# Fitting a minibinder to the helices and loops of PaaC

How does a small protein cover a surface where greasy side chains lie among charged ones? Burying aromatic rings is generally favorable, but stripping water from a neighboring arginine or carboxylate has a cost. That is the problem at this site on the 1,2-phenylacetyl-CoA epoxidase subunit PaaC from Aeromicrobium, where tryptophans, phenylalanines and arginines sit beside an acidic loop.

Here is the target: MNLTLELADDALILSHRCSEWLTRSPEIELDIAFGNIGLDLLGQARSLYALVGDEDRLAYHRDAPEWRNCTLVELPNGDFAFSMMRLLAFASYECALFRTDPDTDELRAIFAKAAKEAAYHLEHAEAWVLRLGDGTDVSHGRMQDAADAVWPLLTELCSSAPEVEAAVRTQLAAILTAATLTVPTAAAPTQRGEHTPHLAELLGEMQSLAREHEGATW

And here is our starting minibinder, 68 residues long: SEKLEEFIDEKLDFFGNEINETADFLADFFVLDDEYIEYIYEYLKKKGEERGLDVDWDDVLKALKRRR

This is the structural model for those sequences.
Amino acid sequence: MNLTLELADDALILSHRCSEWLTRSPEIELDIAFGNIGLDLLGQARSLYALVGDEDRLAYHRDAPEWRNCTLVELPNGDFAFSMMRLLAFASYECALFRTDPDTDELRAIFAKAAKEAAYHLEHAEAWVLRLGDGTDVSHGRMQDAADAVWPLLTELCSSAPEVEAAVRTQLAAILTAATLTVPTAAAPTQRGEHTPHLAELLGEMQSLAREHEGATW
Amino acid sequence: SEKLEEFIDEKLDFFGNEINETADFLADFFVLDDEYIEYIYEYLKKKGEERGLDVDWDDVLKALKRRR
Repeated sequence: MNLTLELADDALILSHRCSEWLTRSPEIELDIAFGNIGLDLLGQARSLYALVGDEDRLAYHRDAPEWRNCTLVELPNGDFAFSMMRLLAFASYECALFRTDPDTDELRAIFAKAAKEAAYHLEHAEAWVLRLGDGTDVSHGRMQDAADAVWPLLTELCSSAPEVEAAVRTQLAAILTAATLTVPTAAAPTQRGEHTPHLAELLGEMQSLAREHEGATW
Repeated sequence: SEKLEEFIDEKLDFFGNEINETADFLADFFVLDDEYIEYIYEYLKKKGEERGLDVDWDDVLKALKRRR
């Protein structure tokens, strides 16, 4: 069950980071693909939590040390380049993961459904990374900074399914090269279960409404 | 709309004050109607003039309308 909870936590936290872009955006309709990515990740998280236990308790009543998400998804959104590079890495991981054969029929069904979602997320993020890498000198520099920030976190991201890490790194390197970016080489010694203060901050925002309504109804 | 202007300012900074590239981004990031296109165009024009940028404003408007 480590994979199931780890992926659910990753997807939920990343879905929340995606929703922050919607709340920061003005009252203009966003491109529909961007909005749907956050909803896809939320749906994946809910399906996975249903296999682990009580979705409400898992999402809204755990403290930070109980969470199994990787560092990548809990970091602040940063600029658009960082958010697209993060999405690219996560979507690449999910695409590779969802091509494996999981142990249970329930996971197999979730993977089959989510595989198409992950492919669209990857295509969307790849298009932005290519465009911004070849955009202006400033957007190129920001995309390179994003690549340098994300690349060290790939081993931790893939730790739920270490067998896919090589494929993920190969795919990301090809996309970075196509975007005229330098492929980073650094590695961070991060591991799941060790969190930045950013997770506690995010959980405080995400869980405050649930705790407020729980108290108000009693 | 102050929230939209803050967002546009952030994207101008992101693109190094390249007005046309910023307009291209906004046209792809949002689903723009004619009212929003006119608003964004006038705001970008204001910022370009304030910053002394040499800009082909016909190209900027064309970029904002590209998805139409």

Every structure and every effect on binding that follows is computed, not measured in a laboratory. Substitutions are always in the binder, and we compare each variant with the reference, the best design so far.

## p.Lys3Thr, p.Phe14Gln and p.Phe15Tyr

Following these substitutions in the first helix, predicted binding is reduced. In the reference, Lys3 hydrogen-bonds to the backbone of target Thr23 and Ser25, while both phenylalanines lie against target Leu132 and Ser139. Shorter reach and added polarity may undo this, but the variant cannot be placed reliably, so its contacts are unknown.

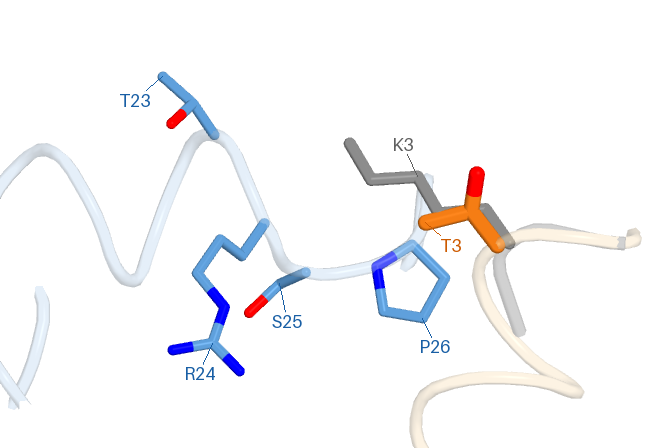
The p.Lys3Thr substitution overlaid on the reference pose, with the old side chain gray, the new one orange and target Thr23 through Pro26 blue. Throughout, dashed lines are the polar contacts of just the one model drawn; a bond that most other predictions lack is treated as absent in the text.

## p.Phe15Gln and p.Leu32Val

Against the reference, this pair is predicted to bind worse. Binder Phe15 originally covers target Leu132 and Thr136, and Leu32, in a binder loop, meets target Ile28. Both substitutions remove nonpolar surface, a plausible cost, though we have no dependable complex to check.

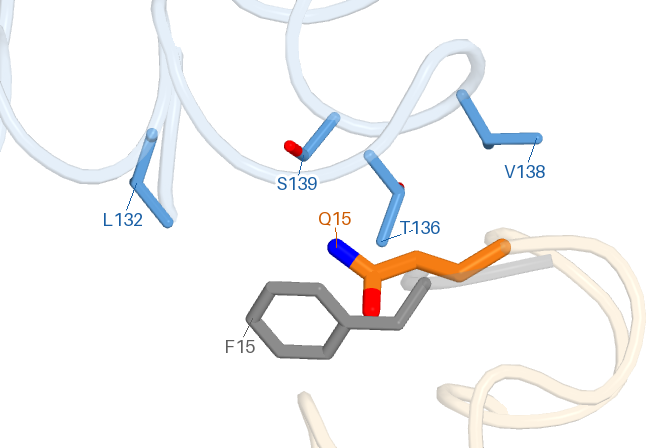
The p.Phe15Gln substitution overlaid on the reference pose, near target Leu132, Thr136 and Ser139.

## p.Phe25Ile, p.Phe29Trp and p.Phe30Ala

With these substitutions, the modelled binder appears to bind less tightly. The original rings, in and just after the second helix, together cover target Phe80, Trp128, Ile28 and Leu30. Shrinking two and enlarging the other may spoil that fit, but the new arrangement is uncertain.

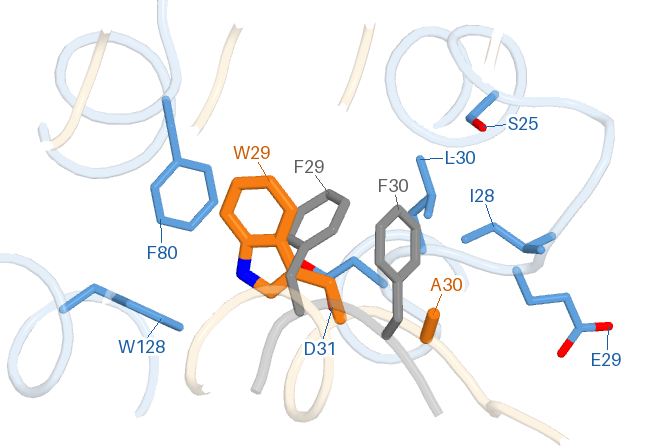
The p.Phe29Trp and p.Phe30Ala substitutions with target Ile28, Leu30, Phe80 and Trp128.

## p.Glu18Asp, p.Phe25Leu and p.Tyr36Asn

In this variant, the binder's predicted hold is weaker. In the reference, loop residue Glu18 touches target Thr136, Phe25 meets target Phe80 and Trp128, and third-helix Tyr36 hydrogen-bonds to the backbone of target Glu27. Each replacement is shorter and might fall short of its partner, though no trustworthy pose emerges.

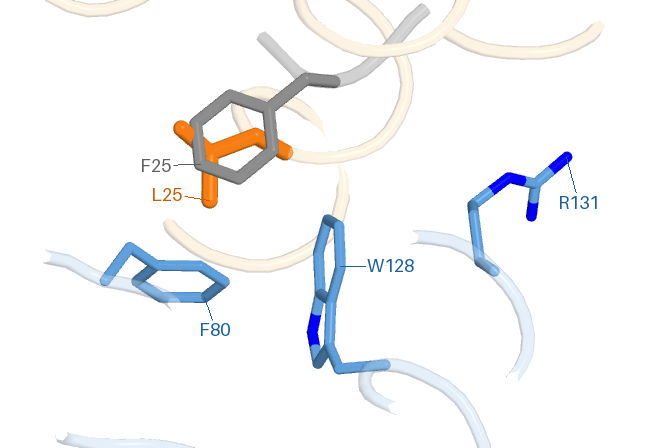
The p.Phe25Leu substitution beside target Phe80, Trp128 and Arg131.

## p.Leu4Phe and p.Asp13Gln

Following these first-helix substitutions, computed binding is reduced. Binder Leu4 rests against target Pro26 and Ile28, whereas Asp13 only grazes target Val138 and Arg142. A ring could crowd the target loop, but with the variant's placement unresolved, that is conjecture.

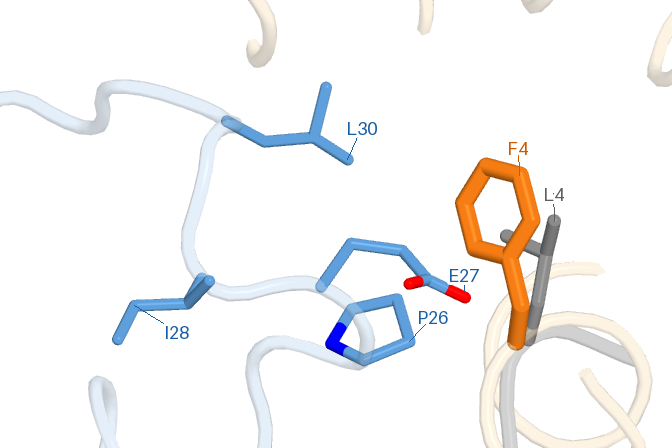
The p.Leu4Phe substitution beside target Pro26, Glu27, Ile28 and Leu30.

## p.Phe15His, p.Phe25Leu and p.Phe29Trp

Compared with the reference, the prediction here is worse. These binder phenylalanines collectively cover target Leu132, Phe80 and Trp128. Changing their polarity and shape may disturb that hydrophobic patch, although no reliable structure shows how.

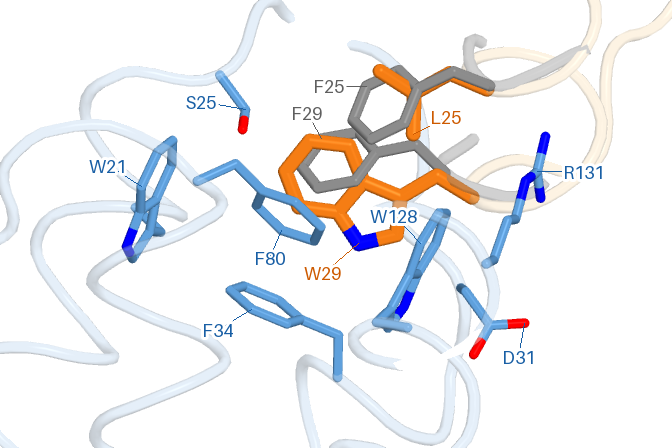
The p.Phe29Trp and p.Phe25Leu substitutions overlaid on the reference pose, near target Phe34, Phe80 and Trp128.

## p.Phe14Ile, p.Asp28Glu and p.Phe29Leu

With these substitutions, the binder is expected to bind less tightly. Originally, Phe14 lies against target Asp79 and Arg142, second-helix Asp28 forms a salt bridge with target Arg131, and Phe29 meets target Phe80. Glutamate preserves the charge, so we might suspect the lost rings, but the pose is too uncertain to say.

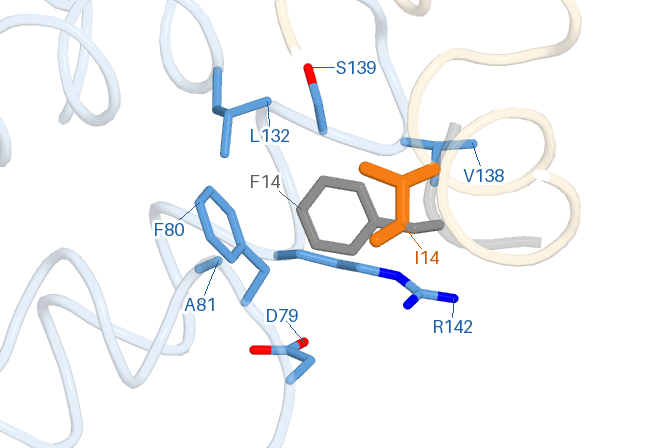
The p.Phe14Ile substitution among target Asp79, Leu132, Ser139 and Arg142.

## p.Phe7Tyr and p.Gly16Ala

In this variant, the modelled hold is weaker. First-helix Phe7 sits against target Pro26, and loop residue Gly16 brushes target Val138. A hydroxyl can be costly to bury, and alanine restricts a turn, but no convincing complex supports either explanation. Our reference is still the starting design.

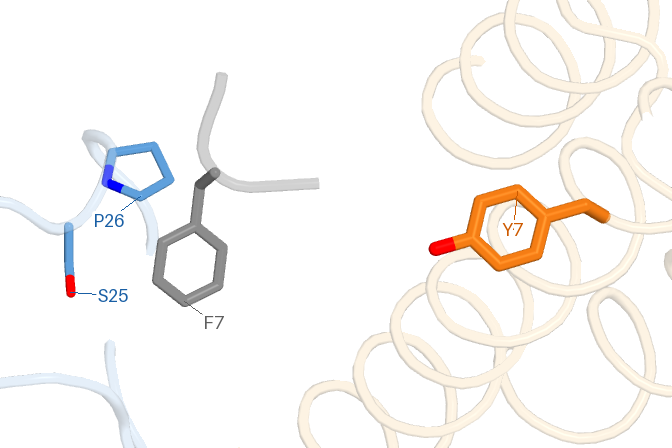
The p.Phe7Tyr substitution overlaid on the reference pose, beside target Ser25 and Pro26.

## p.Phe30Tyr and p.Val31Ile

Following these loop substitutions, predicted binding is essentially unaltered. Tyr30 keeps the ring's contact with target Ile28 and Leu30 and adds a hydrogen bond to target Ser25. Ile31 preserves backbone pairing with target Glu29. Meanwhile, binder Lys3 loses its hydrogen bonds to the target backbone, so gains and losses may cancel. Neither substitution is kept.

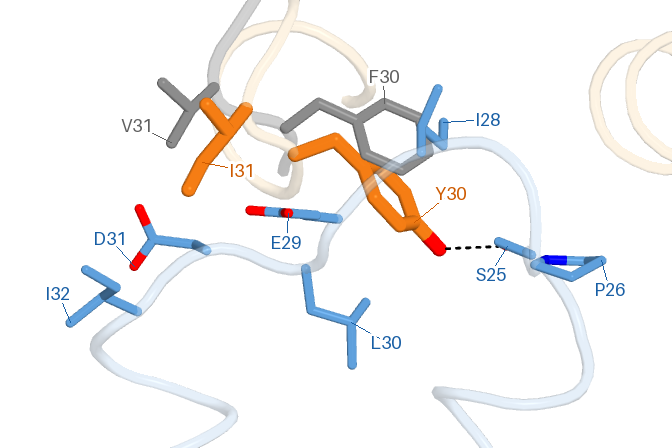
The p.Phe30Tyr and p.Val31Ile substitutions along target Ser25, Ile28, Glu29 and Leu30.

## p.Phe14Glu, p.Leu26Phe and p.Asp28Glu

Against the reference, this variant is predicted to bind far better. Glu14 gives up the ring's contact with target Leu132, stays against target Asp79 and Arg142, and gains a hydrogen bond to the backbone of target Phe80. That polar neighborhood may suit a carboxylate.

In the second helix, Glu28 retains the salt bridge to target Arg131 and adds a hydrogen bond to target Trp128. Phe26 just reaches target Ile28, where leucine had no steady contact. We cannot divide the credit, and p.Asp28Glu has already appeared in a losing combination. All three enter the new reference.

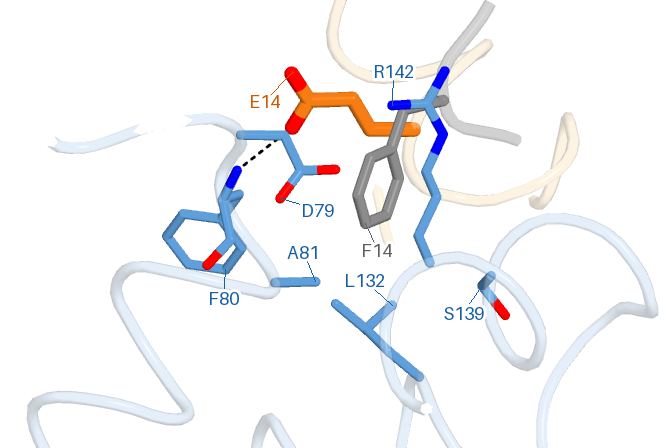
The p.Phe14Glu substitution among target Asp79, Phe80, Leu132 and Arg142.

## p.Phe26Leu, p.Phe30Leu and p.Tyr36Asp

With these substitutions, the modelled binder appears to bind less tightly. Binder position 26 loses its light touch on target Ile28, and position 30 trades target Ser25 and Leu30 for Pro26. Asp36 still meets target Ile28, but brings negative charge toward an acidic loop. Repulsion or lost aromatic surface could be responsible, and the reference stands.

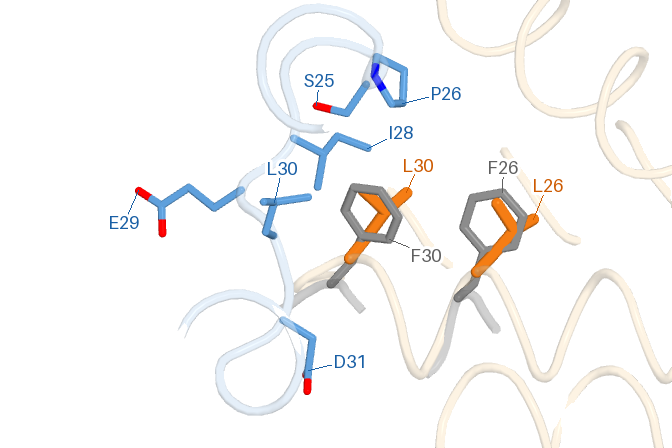
The p.Phe30Leu and p.Phe26Leu substitutions beside target Ser25, Pro26, Ile28 and Leu30.

## p.Glu18Asn, p.Phe29Met and p.Tyr36Thr

In this variant, the predicted hold is stronger. Met29 keeps contact with target Phe34 and Phe80, but loses target His124, Trp128 and the backbone pairing with Asp31. Thr36 lets go of target Ile28, and Asn18, like the glutamate, only skims target Thr136.

These local changes do not explain the gain. Binder Phe7 and Lys11 now reach target Trp21, so perhaps the whole binder settles differently. This variant becomes the reference.

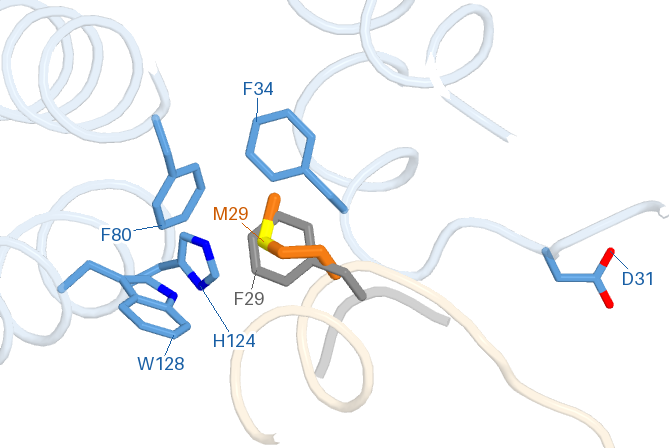
The p.Phe29Met substitution among target Phe34, Phe80, His124 and Trp128.

## p.Glu21Leu and p.Asp24Asn

Following these second-helix substitutions, predicted binding is enhanced. Both remove salt bridges to target Arg131. Leu21 instead lies against that arginine and target Leu132, while Asn24 makes only glancing contact. Binder Glu28 already pairs with the arginine, so nonpolar cover may be worth more than extra charge. Binder Met29 also gains backbone pairing with target Ile32. We carry both substitutions forward.

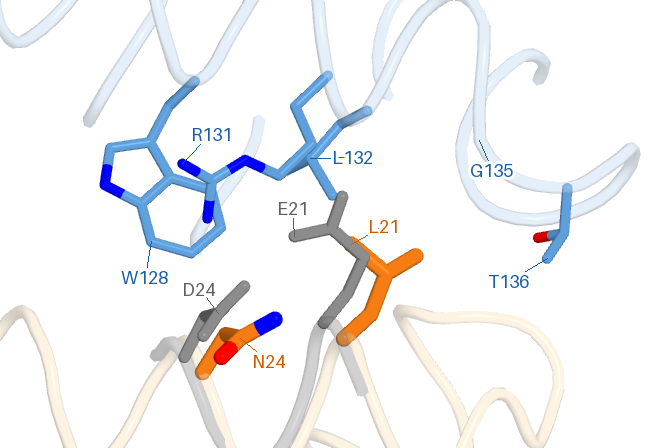
The p.Glu21Leu and p.Asp24Asn substitutions beside target Trp128, Arg131 and Leu132.

## p.Phe7Leu, p.Phe30Arg and p.Arg68Lys

Relative to the reference, computed binding is worse. Leu7 retains target Arg24 but loses the ring's contacts with target Trp21 and Ile28. Arg30 stays on target Ile28 and gains a salt bridge to target Asp31, while terminal Lys68 loses a faint contact with target Ile32. The new ion pair apparently cannot offset the losses, and the reference is unchanged.

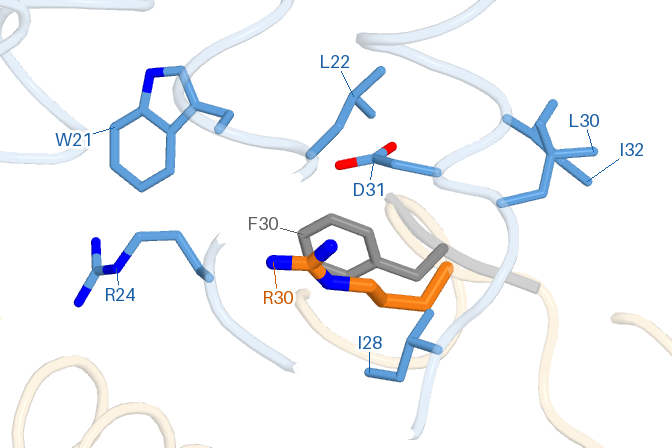
The p.Phe30Arg substitution near target Trp21, Ile28 and Asp31.

## p.Ser1Asn, p.Glu28Asp and p.Met29Phe

In this variant, the binder's predicted hold is far weaker. At the amino terminus, Asn1 loses serine's hydrogen bonds to target Glu27. Asp28 keeps the salt bridge to target Arg131 and hydrogen-bonds to target Trp128, so its contacts reveal no defect. Phe29 still meets the target's aromatic cluster, but loses backbone pairing with target Ile32 and Ala33. The missing hydrogen bonds may explain the drop, and none of these substitutions is kept.

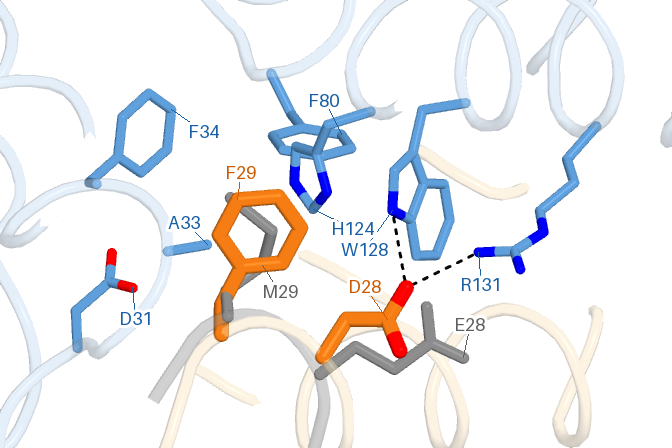
The p.Met29Phe and p.Glu28Asp substitutions among target Ala33, Phe34, Trp128 and Arg131.

## The resulting design

The best design combines p.Phe14Glu, p.Glu18Asn, p.Glu21Leu, p.Asp24Asn, p.Leu26Phe, p.Asp28Glu, p.Phe29Met and p.Tyr36Thr. It is predicted to bind far better than the start, with a confidently modelled interface.

Here is its sequence: SEKLEEFIDEKLDEFGNNINLTANFFAEMFVLDDETIEYIYEYLKKKGEERGLDVDWDDVLKALKRRR

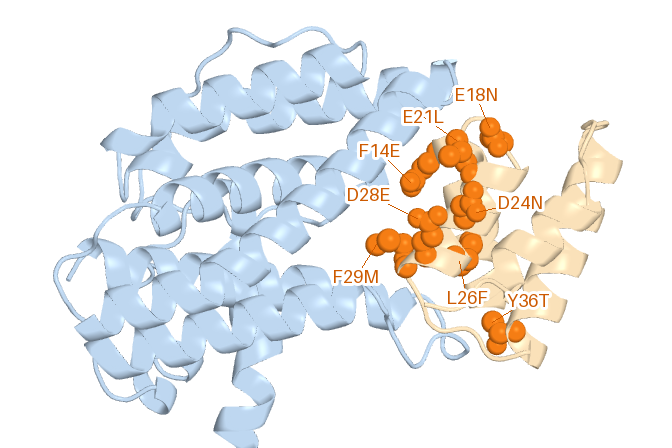
The final complex, with the target pale blue, the binder pale orange and the substituted side chains as orange spheres.

## What this target wants

The predictions favor a hydrophobic center with well-placed polar partners around it. Binder phenylalanines 15 and 25 cover target Phe80, while those at 7, 26 and 30 gather around target Ile28. Flexible methionine at binder position 29 fits among the target's aromatic rings, and the backbone at 29 and 31 pairs with the target's own.

Around that center, they favor binder Ser1 by target Glu27, Glu14 at the backbone of target Phe80, and Glu28 paired with target Arg131, with nonpolar Leu21 alongside. Because substitutions always come in groups, these preferences remain inferences. The predictions argue against removing the rings at binder positions 7, 15, 25 and 30, putting tryptophan at 29, or pursuing salt bridges at the expense of nonpolar packing.